Q: How can a small helical binder cover a surface where nonpolar side chains lie among charges and exposed backbone? The target is a putative pre-16S rRNA nuclease from Chloroflexota.

Target: MRVLALDPGERRIGIAISDPTGTVARPLRTLVRKSKEDDLNTIASLVAEHDVGLVVIGQPLSLDGTKGPQARRIARYALALADHLPVPLVSWDERFTTAEAEEILHQNRRKKKNTPGLDAVAAAVILQRYLDSRSDE

Starting binder: QEEREEAIINSLQEFADYLEEIAEDNGEDPSFDEEKRKRFREIISEAVRRGAPVSEVYEDFIKLFFVQ

Here is the predicted structure of the unmutated complex.
């Protein structure tokens, strides 16, 4: 089944998608945030358009596993999104990302003004780590 | 098996195409010049032939474009 991943930022949401077998992640698009309701509706439309069976949202936990203010906002967003979507939603812990992927995620959050498309790349990195963790099970 | 291998190759090719679009939008040199695109395809084909795990292939792809 296809998996959709979200990397929510302050102004934009990075969106990535898997192949139909749920094996390899790729960037899909960057969503410029508007209202909460508009954003949720857009995500629901993508789920329907691509026949998505699962949505993953990244959780930016501290290294010791505690939630900061950003992680709390993302958790609230995830609850609203789960109520809105006709498919399951999973929060996934970003702490298990490789050093290279962490640098890309860090760089993406700093380059938002100059390189808007990197939001979707960060979402793809997050999604790939999730997919890899499932195949190791 | 062939269908899964084809899906992996196609997905990573679309990833590379996305990166090239970003570079063009920013007025930068292409991330995937002719030599890098040829090397990328060779890496994917070799990895698929030897049965490498997807995580290894993906990390090699990421290193090609994002590691300093």
């Amino acid at each position: 089944m296809r998996v959709l991943a979200l990397d929510p930022g302050e102004r934009r949401i990075g969106i990535a998608i898997s192949d139909p077998t749920g094996t390899v992640a790729r960037p899909l698009r960057t969503l410029v945030r508007k209202s909460k309701e508009d954003d949720l509706n857009t995500i629901a439309s993508l789920v329907a358009e691509h026949d998505v069976g699962l949505v993953v949202i990244g959780q930016p936990l501290s290294l010791d596993g505690t939630k900061g203010p950003q992680a709390r906002r993302i958790a609230r967003y995830a609850l609203a999104l789960a109520d809105h979507l006709p498919v399951p939603l999973v929060s996934w812990d970003e702490r298990f990302t490789t050093a290279e992927a962490e640098e890309i995620l860090h760089q993406n959050r700093r380059k938002k003004k100059n390189t808007p498309g990197l939001d979707a790349v960060a979402a793809a990195v997050i999604l790939q780590r999730y997919l890899d963790s499932r195949s190791d099970e | 098996q062939e269908e899964r291998e084809e899906a992996i190759i196609n997905s990573l090719q679309e990833f590379a195409d996305y990166l090239e679009e970003i570079a063009e939008d920013n007025g930068e040199d292409p991330s995937f010049d002719e030599e890098k695109r040829k090397r990328f395809r060779e890496i994917i084909s070799e990895a698929v032939r030897r049965g490498a795990p997807v995580s290894e292939v993906y990390e090699d792809f990421i290193k090609l474009f994002f590691v300093q």

A: It must bury nonpolar surface while satisfying the polar groups it covers. All structures and binding effects here are predictions, and experiments might disagree. Each round is compared with the template, the best design so far.

Q: What does the swap A7I do? The binder's Ala7, in helix 1, only grazes target Asp19.

A: It is predicted to be beneficial and enters the template. Ile7 rests against Asp19, probably because its larger side chain spans the gap.

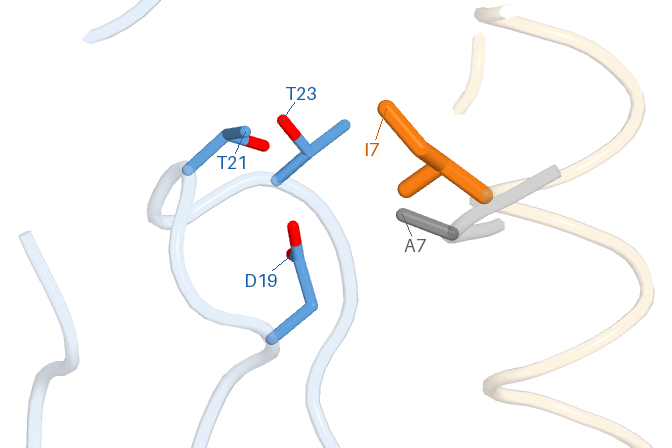
A7I beside target Asp19, Thr21 and Thr23, with the old side chain gray, the new one orange and target residues blue. Only one of the repeated predictions is pictured each time, with dashes for its possible hydrogen bonds; a bond that most other predictions lack is treated as absent in the text.

Q: And V54T, in helix 3? Val54 skims target Thr23, Val24, Gln128 and Asp132.

A: It ranks higher and is kept. Thr54 lies against Gln128, and its backbone hydrogen-bonds to Asp132. Threonine may suit these polar neighbours better, though contacts also shift along helix 1.

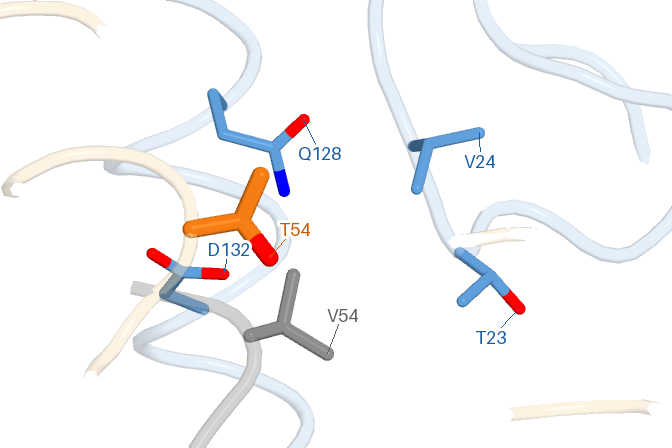
V54T with target Thr23, Val24, Gln128 and Asp132.

Q: Ile7 now touches target Thr23 and Val24. What about I7V?

A: The swap is predicted to be neutral, so isoleucine stays. Valine holds only the Val24 contact, which apparently suffices.

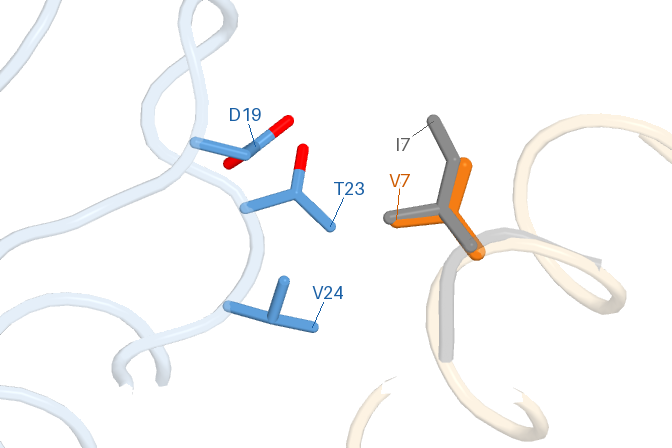
I7V with target Asp19, Thr23 and Val24.

Q: How do Y18S and E56S fare together? Tyr18, in helix 1, covers target Pro27, Gly117 and Val121; Glu56, in helix 3, brushes target Thr97.

A: They rank far lower and are dropped. Ser18 reaches only Pro27, and Ser56 has no lasting contact. Losing the ring probably uncovers nonpolar surface, but neither swap is tested alone.

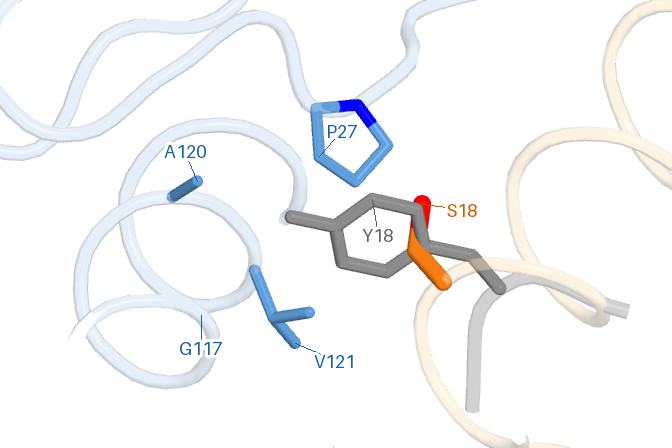
Y18S with target Pro27, Gly117, Ala120 and Val121.

Q: What happens with F15P? Phe15, in helix 1, sits against target Pro27 and Val121.

A: It is predicted to be strongly deleterious and is rejected. No reliable binding arrangement emerges, so new contacts cannot be described. Proline removes the aromatic ring and may also disrupt the helix.

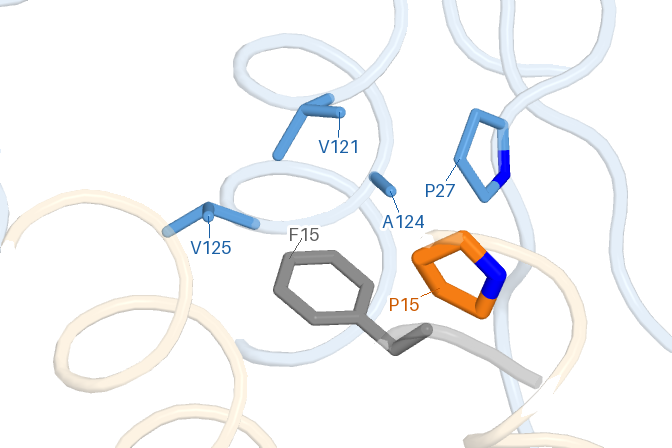
F15P with target Pro27, Val121, Ala124 and Val125.

Q: What does I7M do where Ile7 meets target Thr23 and Val24?

A: The ranking hardly moves, and the template stands. Methionine keeps both contacts and adds target Asp19, so extra reach seems to offer little.

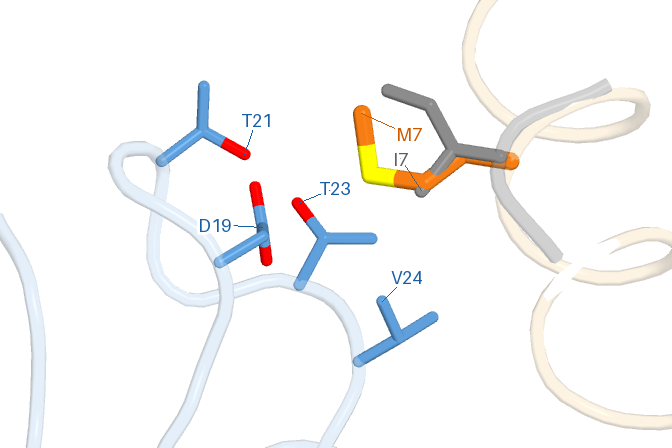
I7M with target Asp19, Thr21, Thr23 and Val24.

Q: And I22Y with P53Y? Ile22, in helix 1, touches target Gly117 and Leu118; Pro53, in a loop, grazes target Asp132.

A: The pair ranks far lower and is discarded. Tyr22 keeps those neighbours and adds target Thr115, while Tyr53 finds no steady partner. Hydrogen bonds from binder Thr54 to target Asp132 and from binder Glu59 to target Thr97 disappear. Either bulky ring might shift how the binder sits.

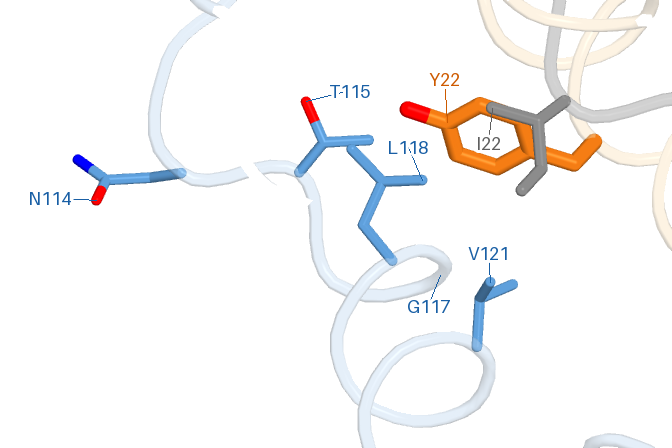
I22Y with target Thr115, Gly117 and Leu118.

Q: How about I7S, again replacing the isoleucine against target Thr23 and Val24?

A: It is predicted to be deleterious, so Ile7 remains. Serine touches and hydrogen-bonds to target Asp19 instead. Since isoleucine, valine and methionine rank alike, and alanine and serine lower, a nonpolar group larger than methyl seems preferred.

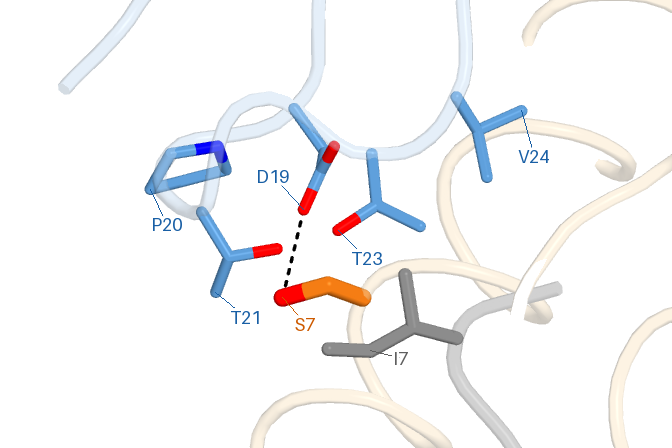
I7S with target Asp19, Thr23 and Val24.

Q: Arg4, in helix 1, lies against target Thr23 and hydrogen-bonds to it. What follows from R4L?

A: The design ranks far lower, and arginine stays. Leucine still touches Thr23, but its side chain cannot hydrogen-bond, suggesting that the polar link or the charge matters.

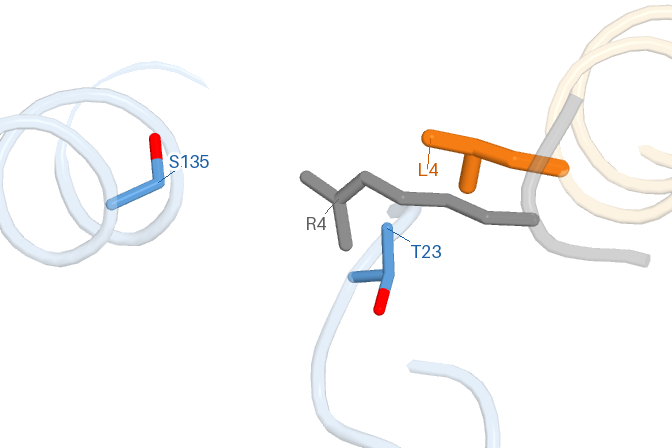
R4L with target Thr23 and Ser135.

Q: What of E59D, in helix 3? Glu59 contacts target Phe96, Thr97, Ala101 and Val125, hydrogen-bonding to the Thr97 and Thr98 backbones and the Thr98 side chain.

A: It ranks lower and is not kept. Asp59 retains Ala101 and forms a salt bridge with target Arg129, but loses those hydrogen bonds. Being one carbon shorter, it probably cannot reach the threonine loop.

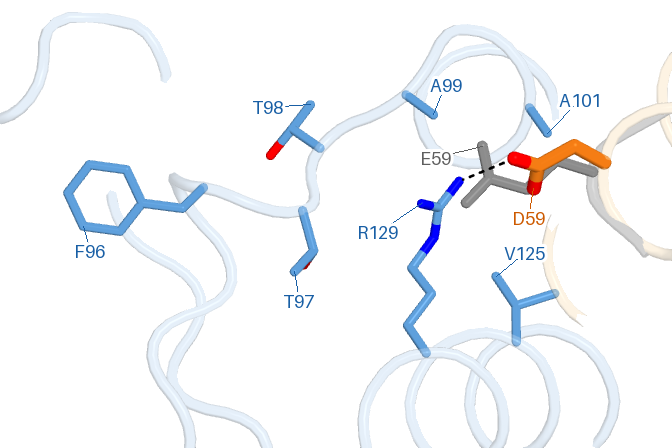
E59D with target Thr97, Thr98, Ala101 and Arg129.

Q: And P53A, where the loop proline brushes target Asp132?

A: This round is predicted to be neutral, leaving the template unchanged. Alanine makes the same faint contact, so the proline ring appears dispensable.

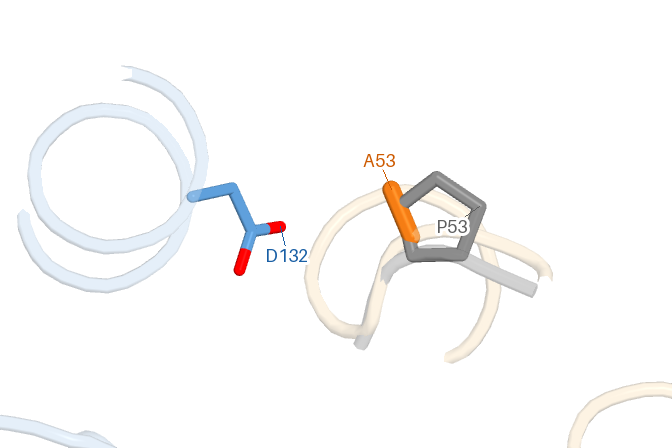
P53A with target Asp132.

Q: What about S11G with Y18F, both in helix 1? Ser11 touches target Val24, and Tyr18 covers target Pro27, Gly117 and Val121.

A: Together they are predicted to be strongly beneficial, and both join the template. Gly11 scarcely reaches Val24, Phe18 keeps the tyrosine's partners, and binder Phe15 gains target Ala124. Removing the hydroxyl may ease burial of the ring, or glycine may let the helix settle closer; their shares cannot be separated.

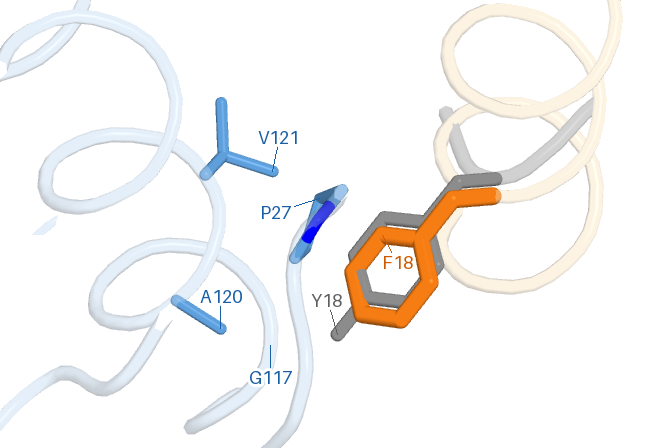
Y18F with target Pro27, Gly117, Ala120 and Val121.

Q: How does F18I with N26Q compare? Phe18 rests on target Pro27, Gly117 and Val121; Asn26, further along helix 1, skims target Lys112 and Thr115.

A: It ranks far lower, and neither swap is kept. Ile18 touches only Pro27, Gln26 stays peripheral, and binder Phe15 loses target Ala124. The missing ring is the likelier cause, though the pairing leaves that uncertain.

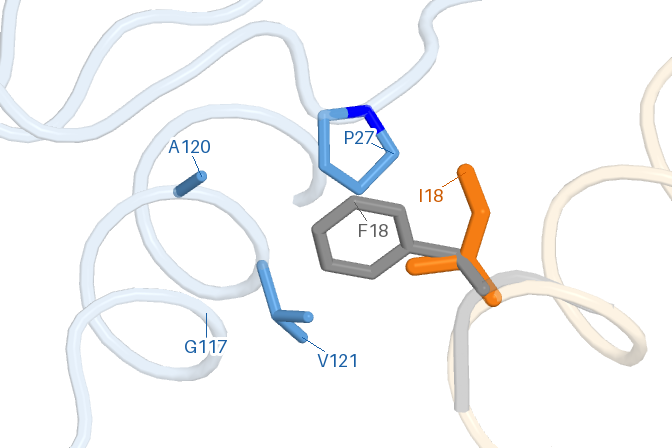
F18I with target Pro27, Gly117, Ala120 and Val121.

Q: And E59R, replacing the glutamate bonded to target Thr97 and Thr98?

A: It is predicted to be strongly deleterious, so Glu59 stays. Arginine lies against target Glu100 and Ala101 without those hydrogen bonds. As with aspartate, the loop seems to need a carboxylate at glutamate's reach.

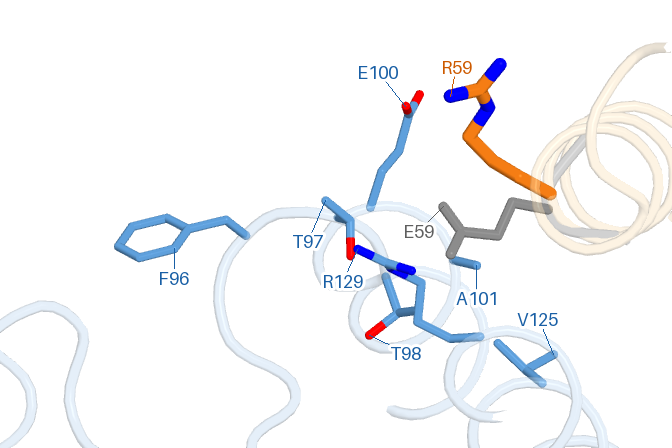
E59R with target Thr97, Thr98, Glu100 and Ala101.

Q: Ile8, in helix 1, sits against target Thr23 and Val24. What does I8M do?

A: It ranks far lower and is set aside. Methionine only grazes Val24, and binder Arg4 loses its packing against Thr23. A compact, branched side chain probably fits better than a long, flexible one.

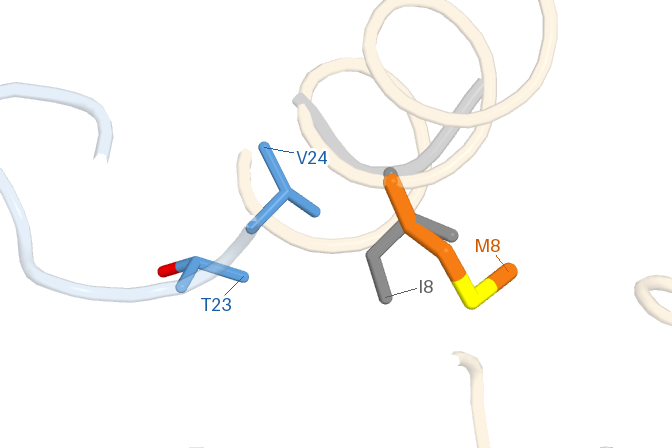
I8M with target Thr23 and Val24.

Q: What about F15I? Phe15 now contacts target Pro27, Val121 and Ala124.

A: The swap is predicted to be strongly deleterious, and the template holds. Isoleucine merely brushes target Ala25 and Pro27. Taken with proline, this suggests that nonpolar character is insufficient without the ring's size and shape.

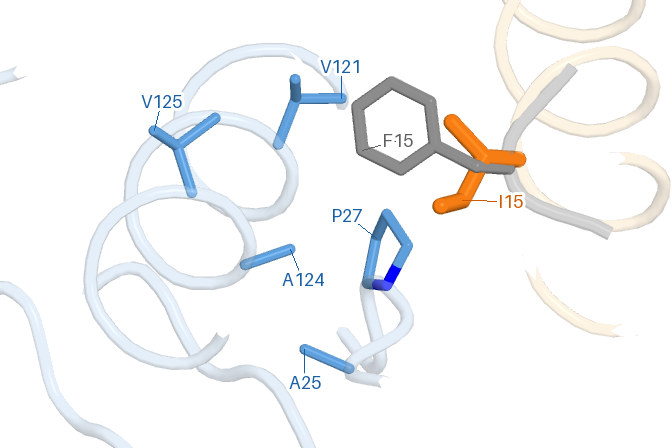
F15I with target Ala25, Pro27, Val121 and Ala124.

Q: Which design ranks highest overall?

A: The template carrying A7I, S11G, Y18F and V54T, which ranks far higher than the start and has a confidently predicted interface.

Final binder: QEEREEIIINGLQEFADFLEEIAEDNGEDPSFDEEKRKRFREIISEAVRRGAPTSEVYEDFIKLFFVQ

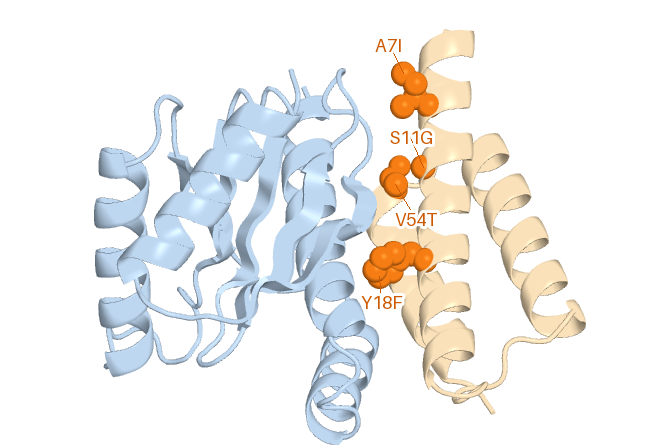
The final complex, with the target pale blue, the binder pale orange and side chains that differ from the start as orange spheres.

Q: What does this target want from a binder?

A: On helix 1, the predictions favor phenylalanines at 15 and 18 over target Pro27 and Val121, with Gly11 supported only alongside Phe18. Near target Thr23 and Val24, they favor a hydrogen-bonding Arg4, a branched Ile8, and isoleucine, valine or methionine at 7.

On helix 3, they favor Thr54 beside target Gln128 and Asp132, and Glu59 reaching target Thr97 and Thr98. Binder Tyr58, Ile62, Lys63 and Phe66 also line the modelled interface, though no swap tests them.

They disfavor losing the ring at 15 or 18, shortening Glu59 or reversing its charge, leucine at 4, serine at 7, methionine at 8, and tyrosines at 22 and 53 together.